Substitutions in a nanobody against a DUF5659 protein

The target was a DUF5659 domain-containing protein from Aneurinibacillus.

Target sequence: MNEKSIRDNYRFVYEIQKAKYIRSQGIEFITKAKHAKTDSVFFLFEYTEEFQRASDEWDLIKIQERMGQR

Starting nanobody, numbered sequentially along the chain: EVQLVESGGGLVQPGGSLRLSCAASGFTVSTYHMGWFRQAPGQEREFVALIASITGRPMYSDSARGRFTISRDNAKNTVYLQMNSLKPEDTGVYFCAAIRVDDYGGDIIDLYWGQGTQVTVSS

Backbone model:
Amino acid sequence: MNEKSIRDNYRFVYEIQKAKYIRSQGIEFITKAKHAKTDSVFFLFEYTEEFQRASDEWDLIKIQERMGQR
Amino acid sequence: EVQLVESGGGLVQPGGSLRLSCAASGFTVSTYHMGWFRQAPGQEREFVALIASITGRPMYSDSARGRFTISRDNAKNTVYLQMNSLKPEDTGVYFCAAIRVDDYGGDIIDLYWGQGTQVTVSS
Repeated sequence: MNEKSIRDNYRFVYEIQKAKYIRSQGIEFITKAKHAKTDSVFFLFEYTEEFQRASDEWDLIKIQERMGQR
Repeated sequence: EVQLVESGGGLVQPGGSLRLSCAASGFTVSTYHMGWFRQAPGQEREFVALIASITGRPMYSDSARGRFTISRDNAKNTVYLQMNSLKPEDTGVYFCAAIRVDDYGGDIIDLYWGQGTQVTVSS
């Protein structure tokens, strides 16, 4: 893989519960780190079809929670 | 102005089919998660199907899987729900939804609903 464009090949996940969900689907993060300027913790994942699928599934979970928690 | 207009509901016998349409304006359907939710009287709005914005991959509730098909026509800016093998428990008002989720925080940042279309499955 060409390393020339990090943003094209990787995704940042700042929500801890999202990262936990993605891991539960068998997808491991590359690193867990703290953003130097903001001190925000993030999880770096390779951008793959599997990652995007799990991310979409998490979005659906969040949507259903919002609909159910009125 | 964002609008979602559902159509295609009606009265159908068990085992029948209906195709719902959701015509969107004010935004491009491929930039939102587009979905169908339904609500029977006295019940909470229930997830039926979602088509993911980026991948276009469909996701279904357990009750819909195998019977319903969500699809998207980007040229018409329209989302469809093909409903086959309809059962009385499918009765309810079906709402189209357009949902955008923040890429970084995971929060819902946009949520739009249509007015709904009634589906009644009865003998």

All structures and changes in binding were predicted by computation, and none was checked by measurement.

The first design made the substitution Ile108→Tyr in CDR3 of the starting nanobody, the initial template. Ile108 had rested against target Ile63 and Arg66. Predicted affinity was lower. The tyrosine only grazed Arg66, and binder Asp107 switched its salt bridge from target Lys62 to Arg66. The ring probably could not settle where the smaller, branched side chain had fitted.

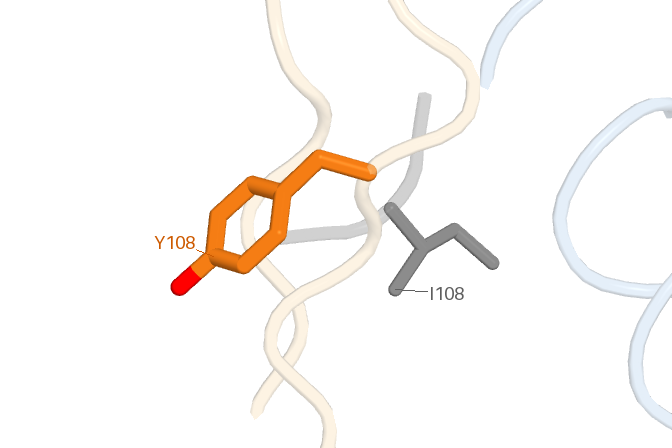
Ile108→Tyr, overlaid on the new pose, with the old side chain gray and the new one orange; target residues, blue in close-ups, are too distant to appear. These views use one predicted model apiece and draw its polar contacts as dashes; some don't hold up in repeat predictions, and the text doesn't count them.

Ala52→Arg changed a CDR2 residue that lay against target Asp56. Predicted affinity was much lower, and no reliable binding pose emerged. Although arginine can pair with aspartate, there was probably too little room for it here.

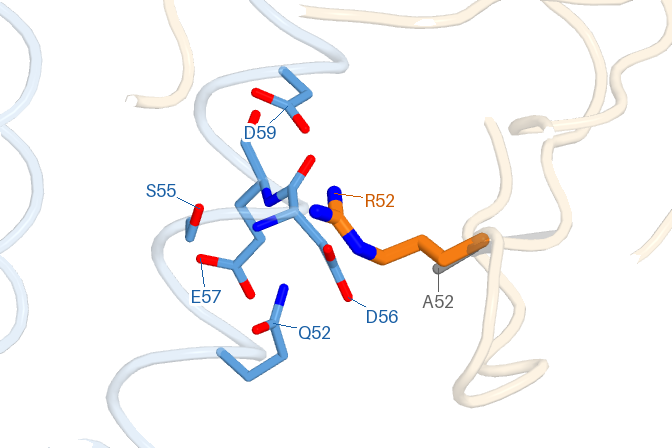
Ala52→Arg, placed on the template's pose, with target Gln52, Ser55, Asp56, Glu57 and Asp59.

In His33→Val + Ile54→Gln, the CDR1 histidine had packed against and hydrogen-bonded to target Asp59, while the CDR2 isoleucine had just brushed target Tyr47 and Gln52. Predicted affinity was about the same, so the template stayed. In a shifted pose, Val33 met target Leu60 and Ile63, and Gln54 hydrogen-bonded to target Tyr47 and Asp56. These gains may have offset the loss of the Asp59 bond and some framework packing.

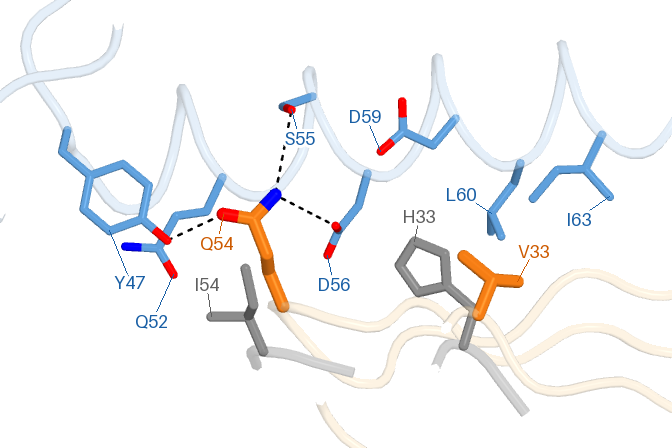
His33→Val + Ile54→Gln, with target Tyr47, Gln52, Asp56, Asp59, Leu60 and Ile63.

Met59→Asp + Leu111→Glu made two hydrophobic residues acidic. Met59 in CDR2 had lain across target Asp56, Glu57 and Leu60, and Leu111 in CDR3 had touched target Met67. The pair lowered predicted affinity. Glu111 still reached Met67, but the new aspartate traded the methionine's packing for a hydrogen bond to target Gln64. Lost packing and a negative charge near the target's acids were plausible causes, though neither substitution was tested alone.

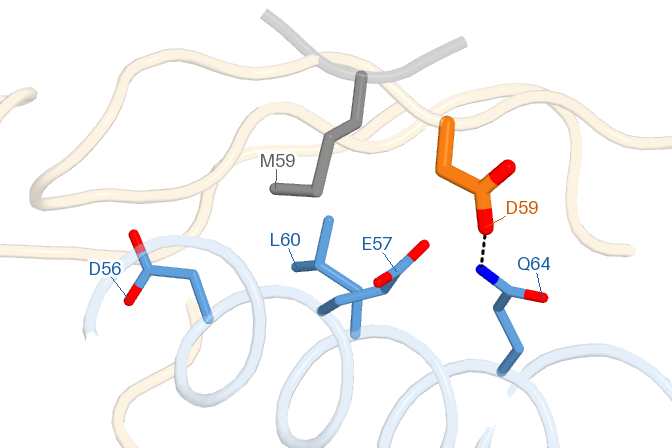
Met59→Asp, with target Asp56, Glu57, Leu60 and Gln64.

Ala52→Asn put a modest polar side chain in place of the methyl group touching target Asp56. Predicted affinity fell far below the template's, and the nanobody could not be placed with confidence. That both asparagine and arginine failed suggested a limit on size more than a problem of charge.

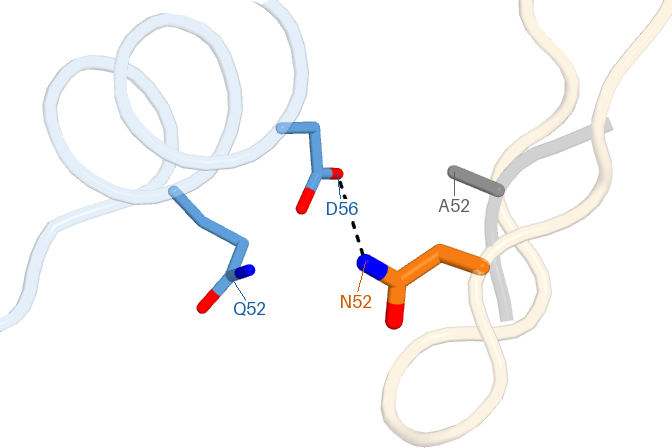
Ala52→Asn, with target Gln52 and Asp56.

Tyr104→Ile replaced a CDR3 ring that leaned on target Phe12 and Tyr14. Predicted affinity hardly moved, and the substitution was not kept. Isoleucine held on to Tyr14 alone, so the Phe12 contact seemed to contribute little.

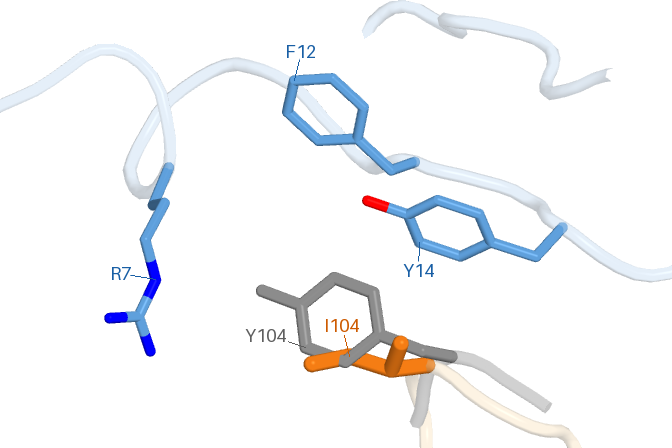
Tyr104→Ile, with target Arg7, Phe12 and Tyr14.

Next door, Gly105→Trp added a large side chain where glycine had scarcely reached target Glu15. Predicted affinity was higher, and this design became the template. The tryptophan packed against target Tyr14, while binder Asp107 lost its salt bridge to target Lys62. Covering an aromatic surface was apparently worth more than that ion pair.

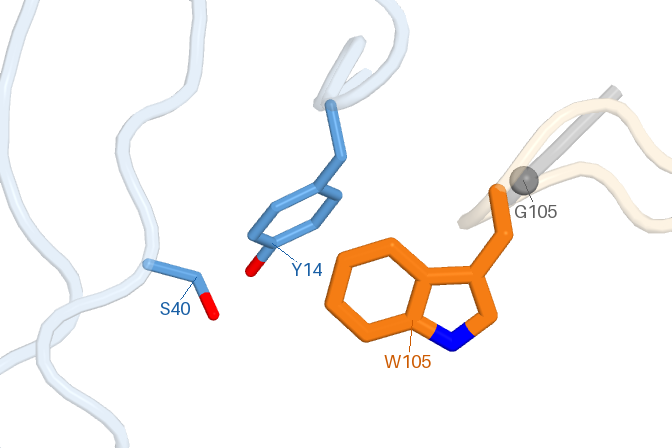
Gly105→Trp, with target Tyr14 and Ser40.

Met59→Asp + Ile108→Tyr altered the methionine on target Asp56, Glu57 and Leu60 and the isoleucine on target Ile63 and Arg66. This design had much lower predicted affinity than the new template. The aspartate hydrogen-bonded to target Gln64, the tyrosine found no lasting contact, and the pose shifted, with binder Trp105 coming off target Tyr14. Removing hydrophobic support from both CDR2 and CDR3 may have unsettled the wider interface.

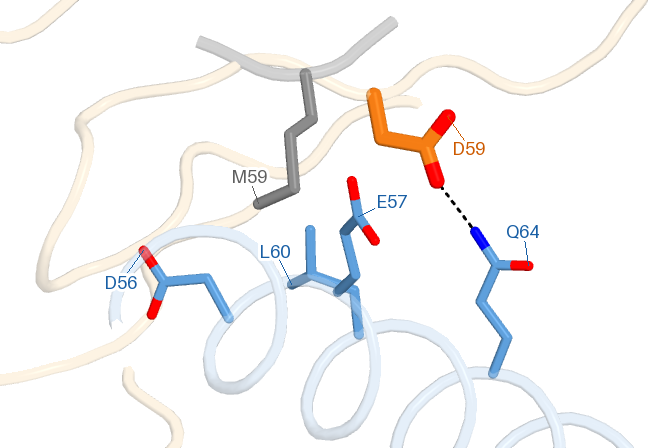
Met59→Asp, with target Asp56, Glu57, Leu60 and Gln64.

Arg57→Val + Asp103→Glu came next. Arg57 in CDR2 had packed against target Arg53 and hydrogen-bonded to its backbone, bringing like charges together, while Asp103 in CDR3 had only skimmed target Phe12. Predicted affinity rose, and both substitutions entered the template. Val57 still touched Arg53, Glu103 formed a salt bridge with target Arg11, and binder Leu50 gained target Ile63 and Gln64. Relief of repulsion, the longer reach of glutamate, or both could have been responsible.

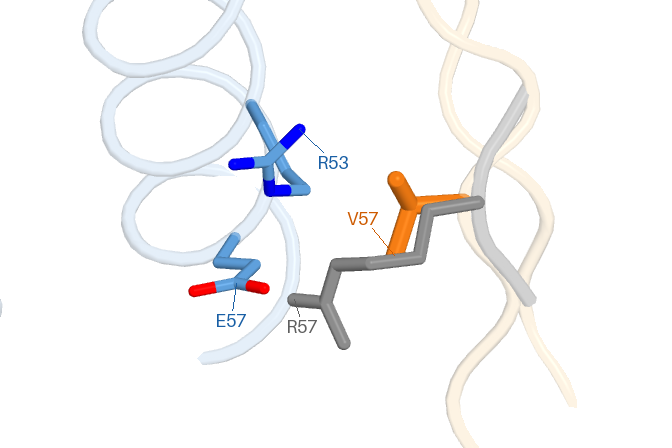
Arg57→Val, with the old binder overlaid on the new pose, beside target Arg53 and Glu57.

Ala52→Asn + Val57→Gln changed the alanine, now against target Asp56 and Leu60, and the valine on target Arg53. The result was a much lower predicted affinity, with no dependable pose. Asn52 had done the same alone and was the likely cause, so little could be learned about Gln57.

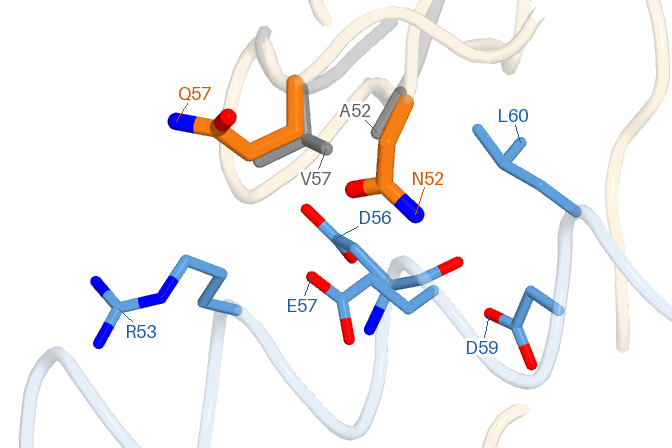
Ala52→Asn + Val57→Gln, placed on the template's pose, with target Arg53, Asp56, Glu57 and Leu60.

Leu50→Trp enlarged a CDR2 residue nestled among target Leu60, Ile63 and Gln64. Predicted affinity dropped steeply. The tryptophan touched target Asp59, Leu60 and Ile63, but binder His33 lost its packing on the latter two, and the framework contacts rearranged. The indole probably crowded a patch that leucine already filled well.

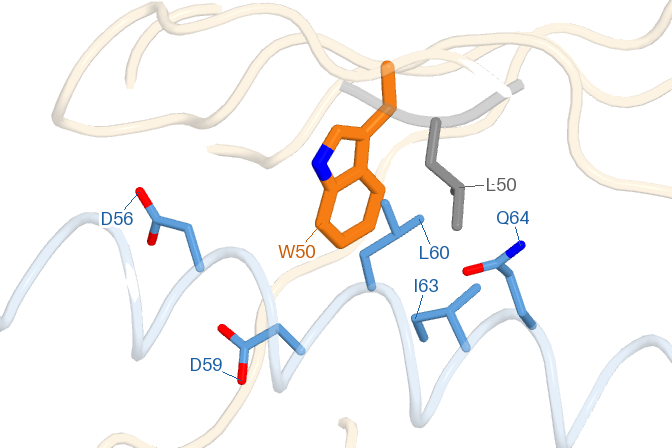
Leu50→Trp, with target Asp56, Asp59, Leu60, Ile63 and Gln64.

Ile54→Ser shortened a CDR2 side chain that now rested on target Gln52. Predicted affinity was essentially unchanged, and the template kept isoleucine. Serine hydrogen-bonded to target Asp56, as glutamine had earlier. A surface hydrogen bond must compete with water, which may explain why trading packing for one brought no gain.

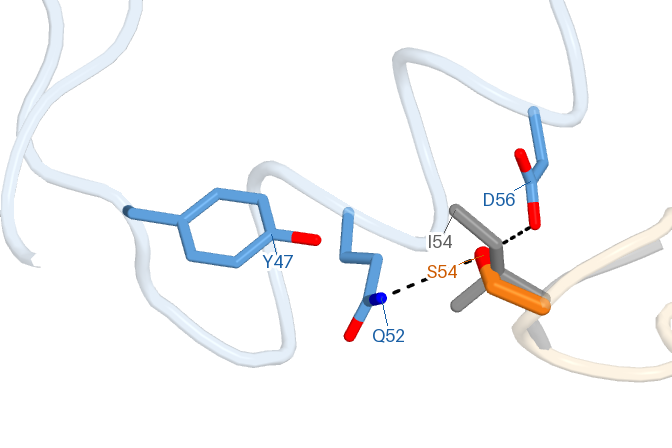
Ile54→Ser, with target Tyr47, Gln52 and Asp56.

In His33→Arg + Met59→Leu, the histidine had bonded to target Asp59 and touched target Leu60 and Ile63, while the methionine had contacted target Leu60, Ile61 and Gln64. Predicted affinity was far lower, and the binding pose was uncertain. Arginine may have been too long for the histidine's place, but the leucine could not be cleared of blame.

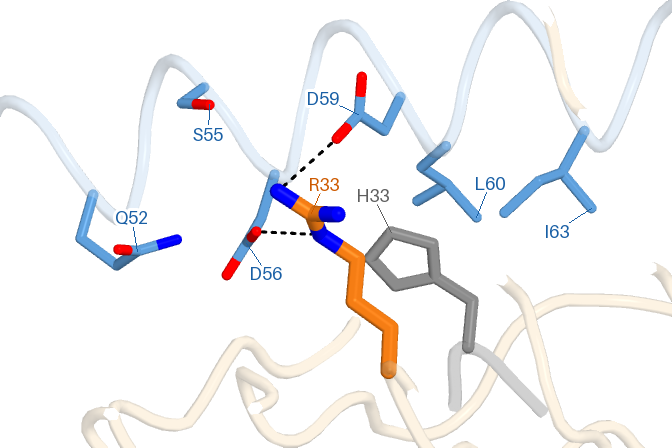
His33→Arg, with target Asp56, Asp59, Leu60 and Ile63.

Met59→Trp changed only that methionine, which lay along target Leu60, Ile61 and Gln64. It gave a lower predicted affinity. The tryptophan kept Leu60 and Ile61 and hydrogen-bonded to Gln64, while binder Leu50 lost its own contact with Gln64. A rigid ring may have fitted less well than a flexible chain, though the contacts did not clearly explain the loss.

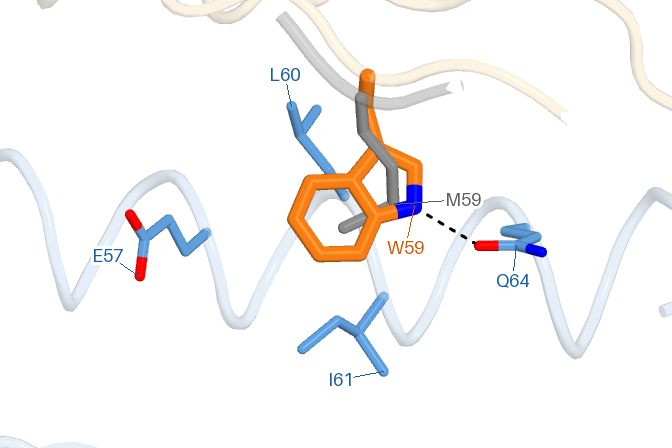
Met59→Trp, with target Glu57, Leu60, Ile61 and Gln64.

Ile99→Leu + Leu111→Phe reshaped two hydrophobic CDR3 residues. Both had touched target Met67, and Ile99 also touched target Ile63. Predicted affinity was much lower. The new residues kept the same partners, but binder Glu103 lost its salt bridge to target Arg11, and binder Trp105 left target Ser40. A change of shape near the base of CDR3, from either substitution, may have displaced its tip.

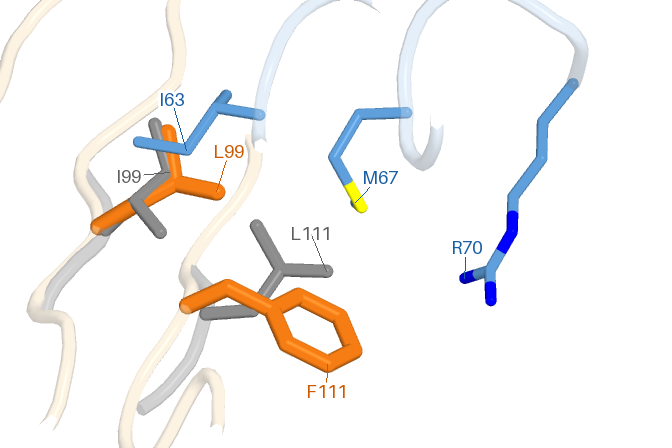
Ile99→Leu + Leu111→Phe, with target Ile63, Met67 and Arg70.

Ser53→Tyr + Met59→Phe brought two rings into CDR2. The serine had made only glancing contact with target Asp56, and the methionine had covered target Leu60, Ile61 and Gln64. Predicted affinity fell sharply, and no convincing complex was obtained. The loop may have lain too close to the target helix for the added bulk, but the two effects could not be separated.

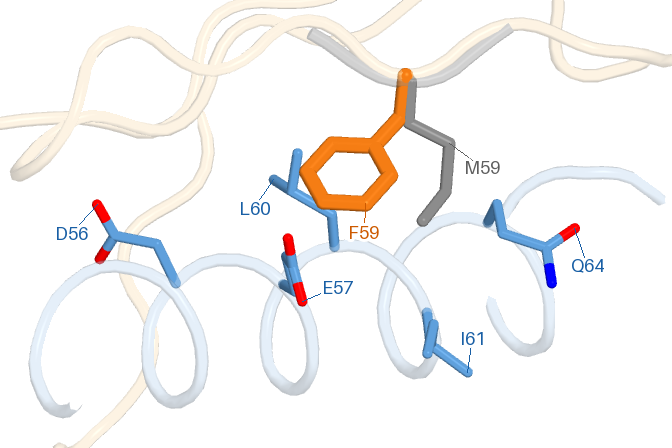
Met59→Phe, placed on the template's pose, with target Asp56, Glu57, Leu60, Ile61 and Gln64.

Ala52→Trp + Trp105→Leu replaced the alanine against target Asp56 and Leu60 and the tryptophan against target Tyr14 and Ser40. Much lower predicted affinity followed, without a trustworthy pose. Crowding at binder position 52 was probably enough to explain it, although removing Trp105 may have added to the loss.

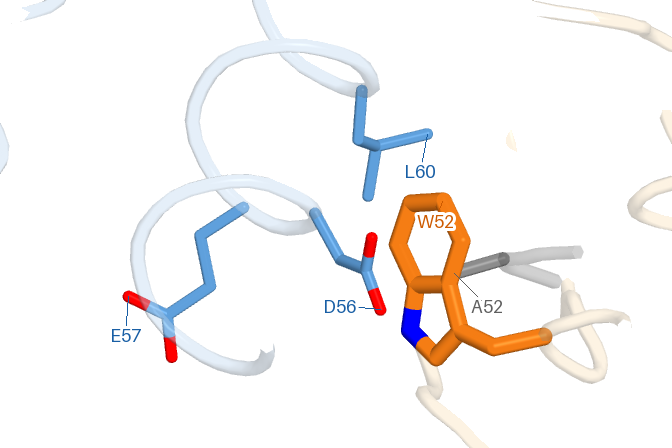
Ala52→Trp, with target Asp56, Glu57 and Leu60.

Ala52→Tyr + Leu111→Ile changed the same alanine, on target Asp56 and Leu60, along with the leucine on target Met67. Predicted affinity was again far lower, and the pose was unresolved. Every enlargement of Ala52 had ended this way, making tyrosine a likelier cause than isoleucine.

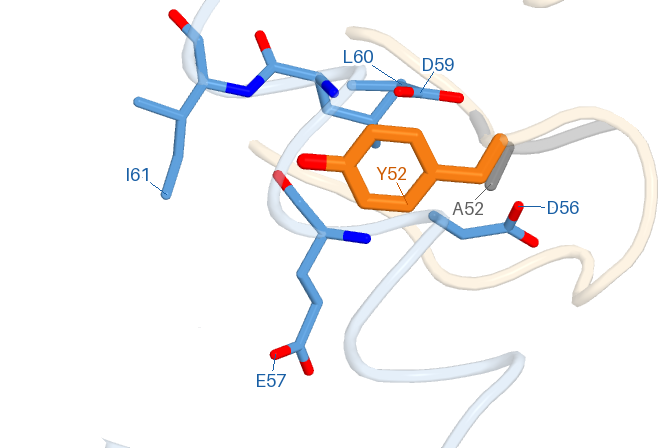
Ala52→Tyr, placed on the template's pose, with target Asp56, Glu57, Asp59, Leu60 and Ile61.

Val57→Met + Leu111→Glu replaced the valine on target Arg53 and the leucine on target Met67. Predicted affinity was higher, and both were kept. Met57 lay against target Asp56 and Glu57, while Glu111 retained Met67 and formed a salt bridge with target Arg70. Glutamate can pack with its carbon stem while its charged end pairs with arginine. Either substitution could have supplied the gain, and Glu111 had made no such bridge when paired earlier with Met59→Asp.

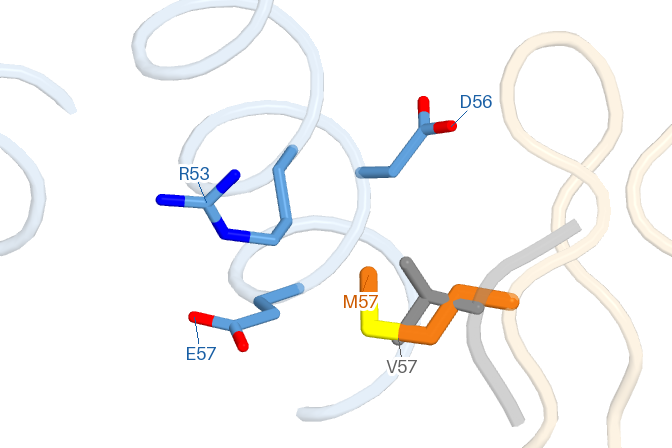
Val57→Met, with target Arg53, Asp56 and Glu57.

That design was the best overall. It differed from the start by Arg57→Met + Asp103→Glu + Gly105→Trp + Leu111→Glu, and it had a confidently modelled interface and much higher predicted affinity.

Final sequence: EVQLVESGGGLVQPGGSLRLSCAASGFTVSTYHMGWFRQAPGQEREFVALIASITGMPMYSDSARGRFTISRDNAKNTVYLQMNSLKPEDTGVYFCAAIRVDEYWGDIIDEYWGQGTQVTVSS

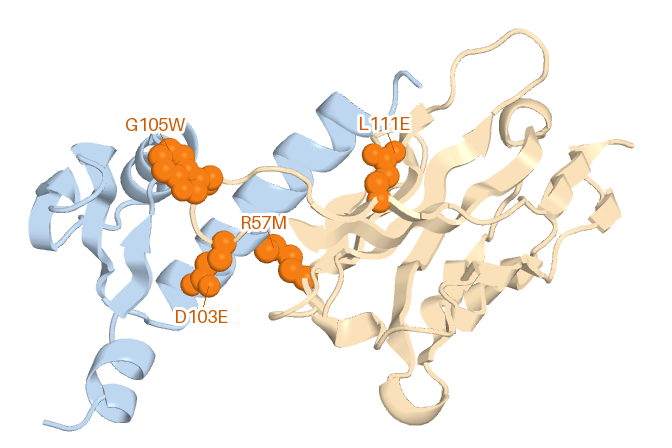
The final complex, with the target pale blue, the nanobody pale orange and the side chains that differ from the start as orange spheres.

Overall, the predictions favored a close, mostly hydrophobic fit along the target's helical face at Leu60, Ile63 and Met67. Binder His33, Leu50, Met59, Ile99 and Ile108 supplied it, flanked by framework Phe37, Phe47 and Trp113, while binder His33 and Thr55 hydrogen-bonded to target Asp59 and Asp56, respectively. The gains came around this core. Tryptophan at binder position 105, against target Tyr14, was the only one isolated. The others came in pairs and pointed to an uncharged side chain at binder position 57 and glutamates at 103 and 111, facing target Arg11 and Arg70. Binder positions 54 and 104 tolerated the replacements tried.

The predictions most consistently disfavored anything larger than alanine at binder position 52. They also went against tryptophan at 50 or 59 and tyrosine at 108 and, in paired substitutions only, against aspartate at 59, arginine at 33, and leucine at 99 with phenylalanine at 111. The favored binder kept the shape of its core and added packing and complementary charge at the edges.